# Mutating a minibinder against a UPF0033 domain-containing protein

The target is a UPF0033 domain-containing protein from Rhodobacterales.

Target sequence: MKADDEIDASGLLCPLPVLRLRKKMKCLEKGLVIKIFSDDPAAEIDIPHFCMEGNHKILRKNISENGPGITFYIKKC

Starting binder: PSEREFEALLRLMRRYPEGEGLSAEEEKARLRRFERSRSEYIRRLARSAIIEIEEGGDTYAEFVEYLEQ

Modelled complex:
């Protein structure tokens, strides 16, 4: 799946992945997709919660096979 | 035990955003001492703060505000 923008939140603790996601979302055009990676376990809960509050759609969720982390592909709605 | 360390770390983080005489390099040097903490949380918190200082993000101040809650 392709993304129009991406965030590498490696090494960042809660709430930093969501804070960066929020900032990118403010400038993203509706309908575009942003990819975010986080290795903070809290992101598995925090990012979906952010998407629900902002009415953004999670298109894909991939759990890393080669180490800790999770990737989300999120459509701005 | 990590409560005192967290308070010390948070106090250090507050000083940097408002020009208490600390440069980014001085702040990072002090933060690196916390990367030796026995607490995984404190080590990662210090690392996150260093990353935010290096990348010049507006999110540093929001991070400090979040931690103060």
């Amino acid at each position: 799946m392709k993304a129009d923008d991406e965030i590498d939140a490696s090494g960042l603790l809660c709430p930093l992945p969501v804070l960066r996601l929020r900032k990118k979302m403010k400038c993203l055009e509706k309908g575009l997709v942003i990819k975010i990676f986080s290795d903070d376990p809290a992101a598995e809960i925090d990012i979906p919660h952010f998407c629900m509050e902002g009415n953004h759609k999670i298109l894909r969720k991939n759990i890393s096979e080669n180490g800790p982390g999770i990737t989300f592909y999120i459509k701005k709605c | 035990p990590s409560e005192r360390e967290f308070e010390a770390l948070l106090r250090l983080m507050r000083r940097y955003p408002e020009g208490e005489g600390l440069s980014a390099e001085e702040e990072k040097a002090r933060l690196r001492r916390f990367e030796r903490s026995r607490s995984e949380y404190i080590r990662r918190l210090a690392r996150s703060a260093i990353i935010e200082i290096e990348e010049g993000g507006d999110t540093y101040a929001e991070f400090v505000e979040y931690l103060e809650q």

All structures and binding effects described here are computed predictions, not experimental measurements.

## Variant 1: p.Tyr60Met + p.Phe63Thr + p.Tyr66Phe

This combination is predicted to be strongly deleterious. In the starting binder's helix 4, Phe63 packs against target Pro15 and Leu16, Tyr66 meets target Cys14 and Pro15, and Tyr60 has no stable contact. The variant cannot be placed reliably, and no single mutation can be blamed. The start remains the running best.

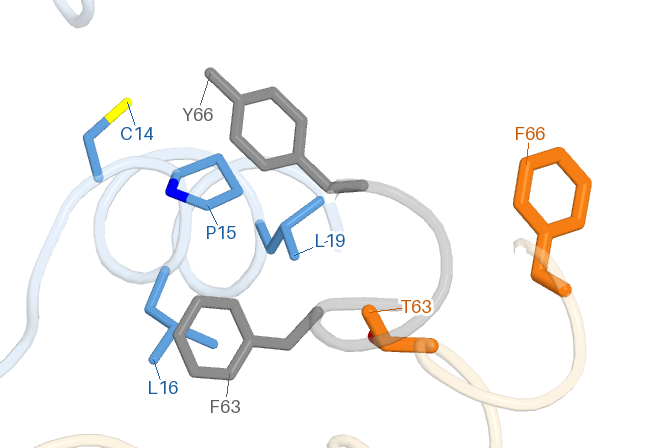
Mutations p.Phe63Thr + p.Tyr66Phe overlaid on the earlier pose, with old side chains gray, new ones orange, and target Cys14, Pro15, Leu16 and Leu19 blue. Here and below, any dashes link polar atoms that lie close in one sampled model; a bond that most other predictions lack is treated as absent in the text.

## Variant 2: p.Tyr66Phe

With p.Tyr66Phe alone, computed binding goes down. The ring loses its hydroxyl but still rests on target Cys14 and Pro15. Elsewhere, binder Ile51 loses touch with target Gly11, perhaps reflecting a small shift in pose.

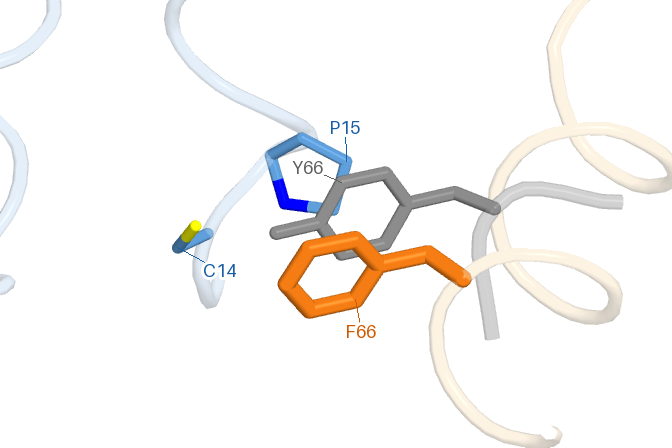
Mutation p.Tyr66Phe beside target Cys14 and Pro15.

## Variant 3: p.Arg11Ala

The p.Arg11Ala variant is expected to be a much weaker binder. Arg11, in binder helix 1, has no persistent target contact, yet the pose becomes uncertain without it. The contacts do not explain this.

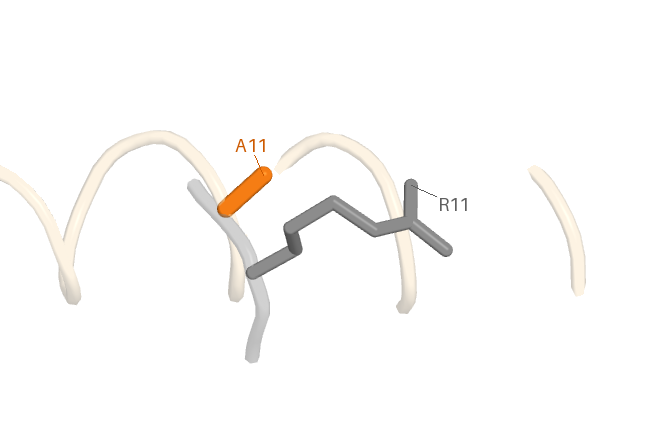
Mutation p.Arg11Ala, with no target residue near enough to draw.

## Variant 4: p.Glu20Ser + p.Thr59Asp + p.Phe63Met

Together these mutations are predicted to be deleterious, and no dependable pose emerges. In the binder's loops, Glu20 has no stable target contact, while Thr59 lies against target Leu19 and Lys23. Putting a charge beside that leucine may be costly, as may replacing the binder's Phe63 ring.

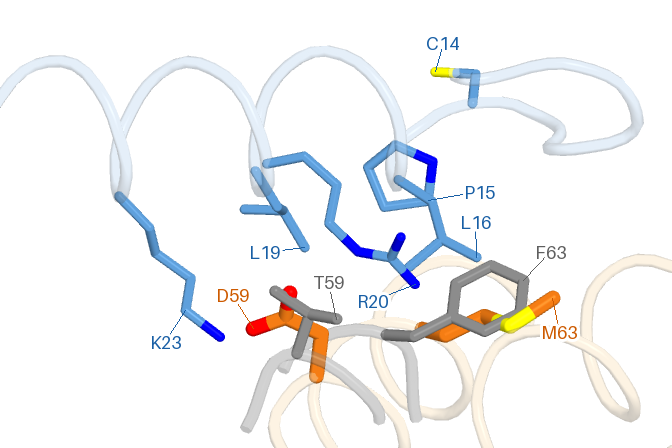
Mutations p.Thr59Asp + p.Phe63Met near target Pro15, Leu16, Leu19 and Lys23.

## Variant 5: p.Arg44Ser

Computed binding drops sharply with p.Arg44Ser. Arg44, in binder helix 3, packs against target Leu13 and forms a salt bridge with target Asp39. Short, uncharged serine probably fills neither role, and the complex is no longer modelled with confidence.

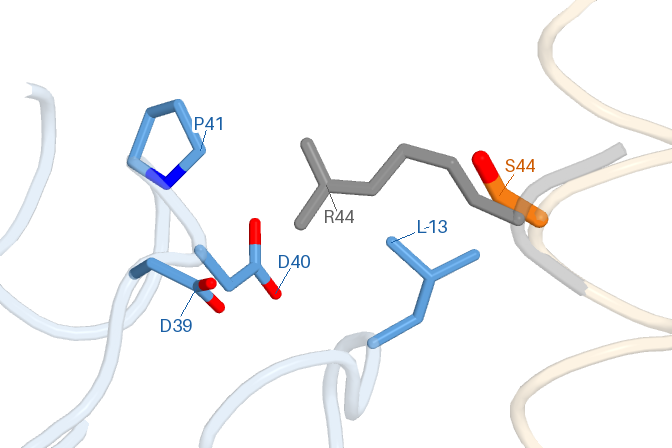
Mutation p.Arg44Ser with target Leu13, Asp39, Asp40 and Pro41.

## Variant 6: p.Phe63Thr

On its own, p.Phe63Thr is predicted to be highly deleterious, leaving the pose unresolved. In this background, the binder may need the aromatic ring to cover the hydrophobic surface of target Pro15 and Leu16.

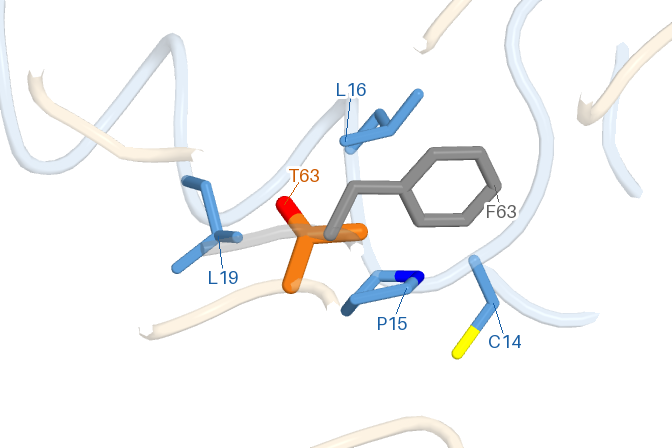
Mutation p.Phe63Thr facing target Cys14, Pro15, Leu16 and Leu19.

## Variant 7: p.Glu55Leu

A much weaker binder is expected from p.Glu55Leu. Glu55, in binder helix 3, pairs with the positive charge of target Arg20. Leucine cannot form that salt bridge, which may explain why no convincing pose is found.

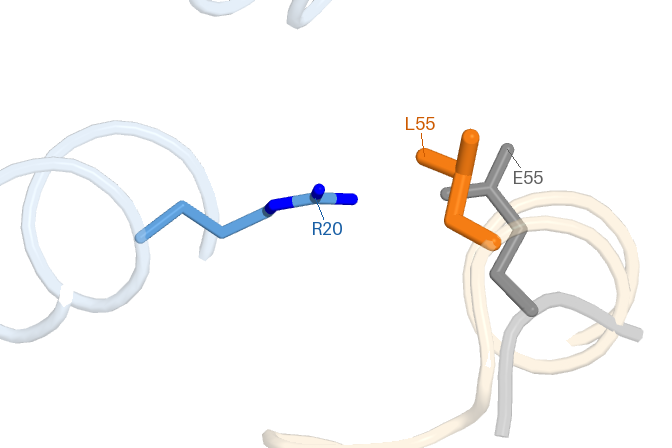
Mutation p.Glu55Leu opposite target Arg20.

## Variant 8: p.Asp58Glu + p.Thr59Phe + p.Phe63Thr

Computed binding goes up sharply, and this variant replaces the start as the running best. Binder Glu58 preserves the salt bridge to target Lys23. Phe59 keeps threonine's packing against target Leu19 and Lys23 and adds Arg20, while Thr63 retains target Pro15 but gives up Leu16.

Binder Arg44 gains a hydrogen bond to the backbone of target Asp39. Binder Ser48 loses its bond to the backbone of target Gly11 but gains packing against Leu13.

Since p.Phe63Thr alone is predicted to be deleterious, context matters. The ring at 59 plausibly replaces hydrophobic bulk lost at 63, though its contribution is not isolated.

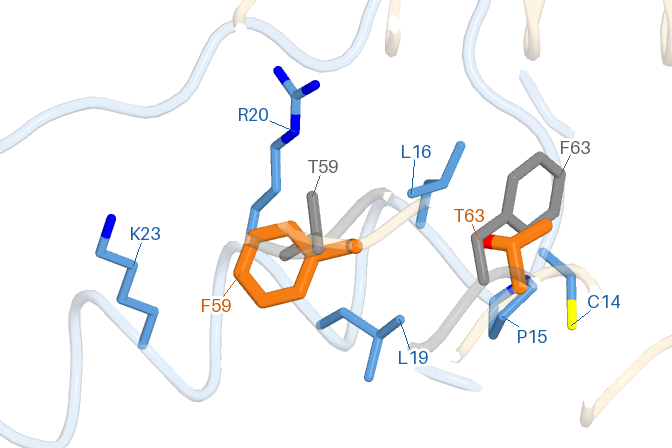
Mutations p.Thr59Phe + p.Phe63Thr with target Pro15, Leu16, Leu19, Arg20 and Lys23.

## Variant 9: p.Glu7Arg + p.Arg44Lys + p.Tyr66Phe

Against the new running best, this set is predicted to be strongly deleterious, with no reliable pose. Glu7, in binder helix 1, has no steady target partner, and binder Tyr66 lies on target Cys14 and Pro15. Lysine keeps the charge at 44 but may not reproduce arginine's packing on target Leu13 or its hydrogen bond to Asp39. The effects cannot be separated.

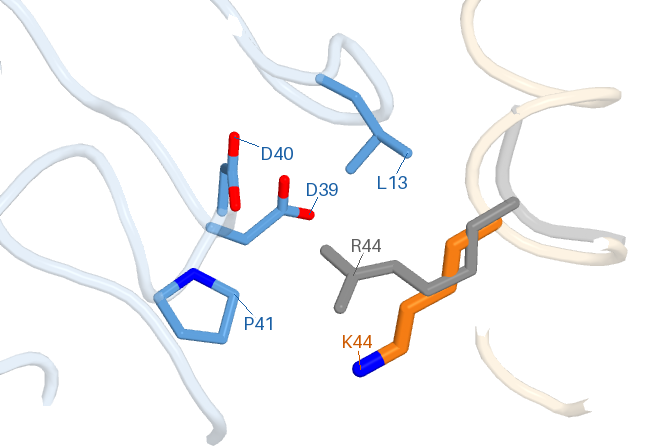
Mutation p.Arg44Lys overlaid on the earlier pose, near target Leu13 and Asp39.

## Variant 10: p.Arg47Pro

Computed binding falls with p.Arg47Pro. Binder Arg47 only grazes target Gly11, and proline makes no lasting contact. Lacking a backbone amide hydrogen, proline may disturb helix 3, which carries much of the interface.

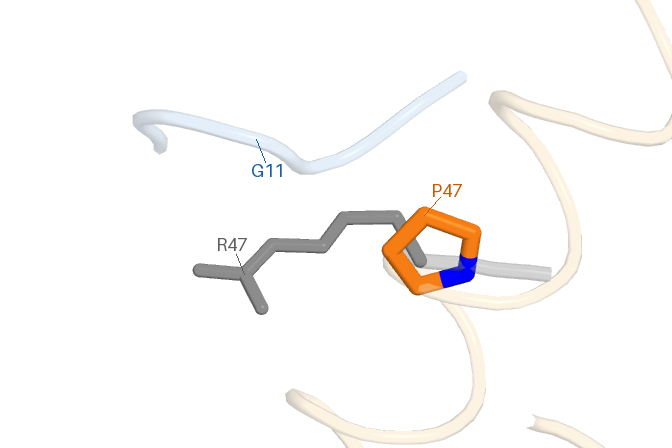
Mutation p.Arg47Pro near target Gly11.

## Variant 11: p.Arg11Ala + p.Glu27Val + p.Tyr66Phe

This variant is expected to be a stronger binder, and all three mutations are carried forward. Binder positions 11 and 27, in helices 1 and 2, have no stable target contact before or after, and Phe66 keeps tyrosine's packing against target Cys14 and Pro15.

The contacts leave the gain unexplained. Both p.Arg11Ala and p.Tyr66Phe lower computed binding in the starting design, but the background has changed, so p.Glu27Val cannot simply take the credit.

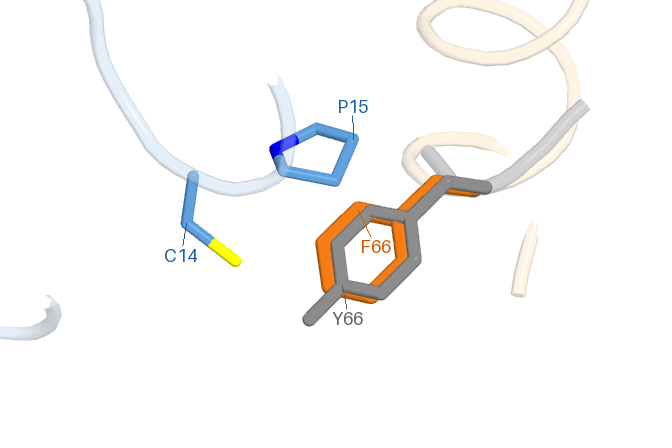
Mutation p.Tyr66Phe against target Cys14 and Pro15.

## Variant 12: p.Tyr60Met

The p.Tyr60Met mutation is predicted to be beneficial and joins the running best. Neither side chain steadily touches the target. However, neighboring binder Phe59 now reaches target Leu16, while binder Arg44 loses a salt bridge to target Asp39. Methionine may act indirectly by letting the ring settle more fully.

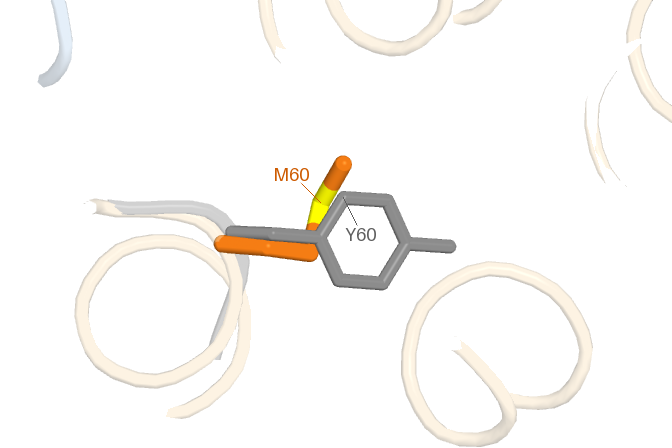
Mutation p.Tyr60Met, with no target residue within drawing range.

## Variant 13: p.Thr63Met

With p.Thr63Met, computed binding goes down steeply. Methionine keeps target Pro15 and adds Leu16, and binder Arg44 regains its bridge to target Asp39. But binder Ser48 stops packing against target Leu12 and Leu13, and binder Ile51 leaves target Gly11. With Phe59 already on Leu16, the longer side chain may push helix 3 away from this target loop.

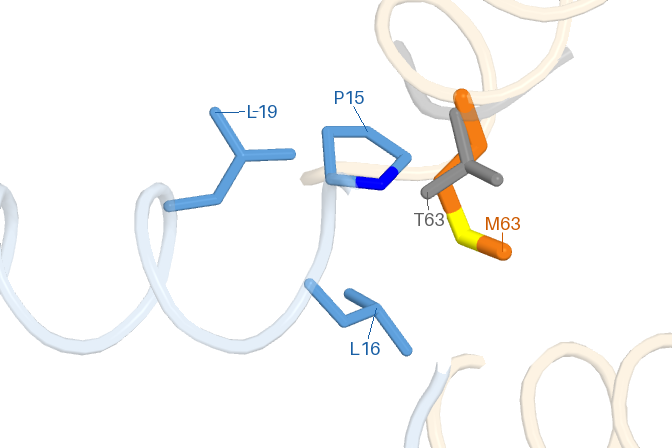
Mutation p.Thr63Met beside target Pro15, Leu16 and Leu19.

## Variant 14: p.Ile51Met + p.Phe59Leu + p.Leu67Phe

The prediction is for a much weaker binder. Met51, in helix 3, still covers target Gly11 and Leu12, and position 67, in helix 4, trades a glancing contact with target Cys14 for packing on Pro15. Binder Leu59 and Glu58 no longer pack against target Lys23. Binder Glu55 also loses its bridge to target Arg20, and Ser48 its packing on target Leu13. The smaller residue at 59 is a plausible but unisolated cause.

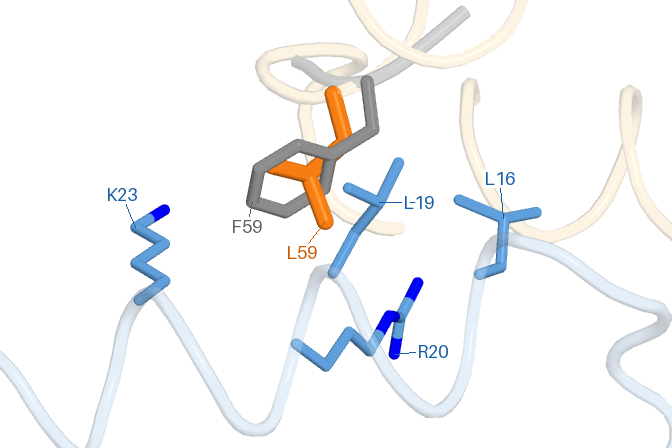
Mutation p.Phe59Leu among target Leu16, Leu19, Arg20 and Lys23.

## Variant 15: p.Arg44Ala + p.Glu62Gln + p.Phe66Met

These mutations are predicted to be severely deleterious, and the binder's placement becomes uncertain. Ala44 shortens the side chain lying on target Leu13, and Met66 removes the ring from target Cys14 and Pro15. Glu62, in binder helix 4, packs on target Leu19 and forms a salt bridge with Arg22, which neutral glutamine cannot keep. Any of these could contribute.

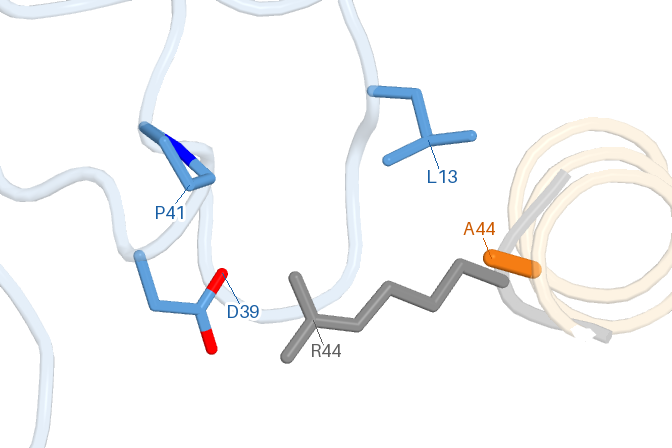
Mutation p.Arg44Ala with target Leu13, Asp39 and Pro41.

## Variant 16: p.Glu52Thr

Computed binding falls a long way with p.Glu52Thr. Glu52, in binder helix 3, packs against target Leu16 and bridges to Arg20, whereas threonine merely brushes target Leu12 and Leu16. Binder Glu55 also loses packing on target Arg20, and binder Glu62 its bridge to target Arg22. Both reach and charge appear to matter.

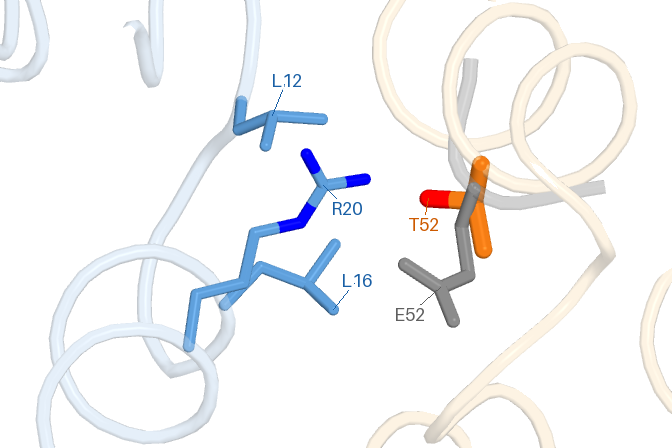
Mutation p.Glu52Thr near target Leu12, Leu16 and Arg20.

## Variant 17: p.Glu58Ile + p.Phe59Ile + p.Phe66Gln

This variant is expected to bind far more weakly and yields no trustworthy pose. The binder loses the acid paired with target Lys23, the ring spanning target Leu16 through Lys23, and the ring on target Cys14 and Pro15. Lost charge pairing and aromatic packing are likely causes, in unknown proportions.

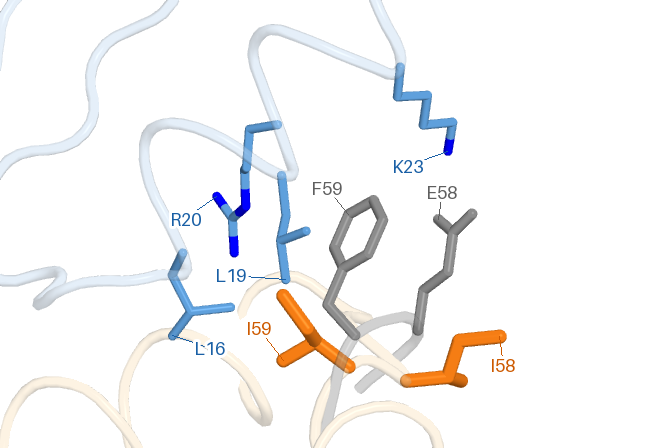
Mutations p.Glu58Ile + p.Phe59Ile overlaid on the earlier pose, with target Leu16, Leu19, Arg20 and Lys23.

## The overall best design

Variant 12 is the overall best and is expected to be a much stronger binder than the start, with a confidently modelled interface. It carries p.Arg11Ala + p.Glu27Val + p.Asp58Glu + p.Thr59Phe + p.Tyr60Met + p.Phe63Thr + p.Tyr66Phe.

Final binder: PSEREFEALLALMRRYPEGEGLSAEEVKARLRRFERSRSEYIRRLARSAIIEIEEGGEFMAETVEFLEQ

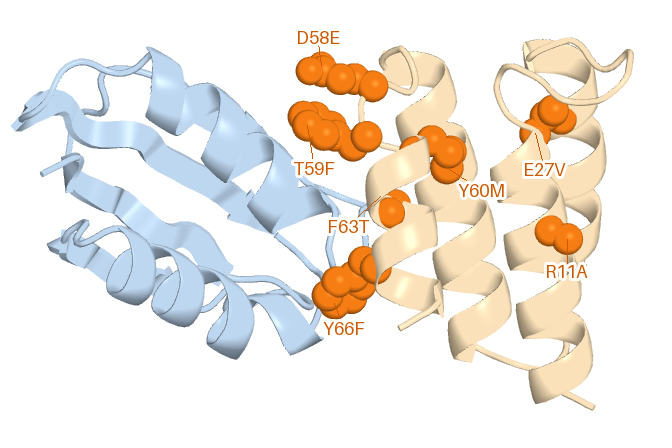
The final complex, with the target pale blue, the binder pale orange and the mutated side chains as orange spheres.

## What this target wants

The predictions favor a binder whose helix 3 lies closely along target Gly11, Leu12 and Leu13. Binder Tyr41, Arg44, Leu45 and Ile51 supply packing, and the small Ser48 hydrogen-bonds to the backbone of target Leu13.

They also favor aromatic packing flanked by acids. Binder Phe59 spans target Leu16, Leu19, Arg20 and Lys23, apparently helped by Met60, while a ring at 66 covers target Cys14 and Pro15. Binder Glu52 and Glu55 pair with target Arg20, Glu58 with target Lys23, and Glu62 with target Arg22. Position 63 depends on context: phenylalanine is favored over threonine at the start, but compact threonine over methionine in the best design.

The predictions argue against replacing binder Arg44, removing the acids at 52 or 55, or putting proline into helix 3. Shrinking Phe59 and losing the ring at 66 also look unfavorable, though both are tested only alongside other mutations.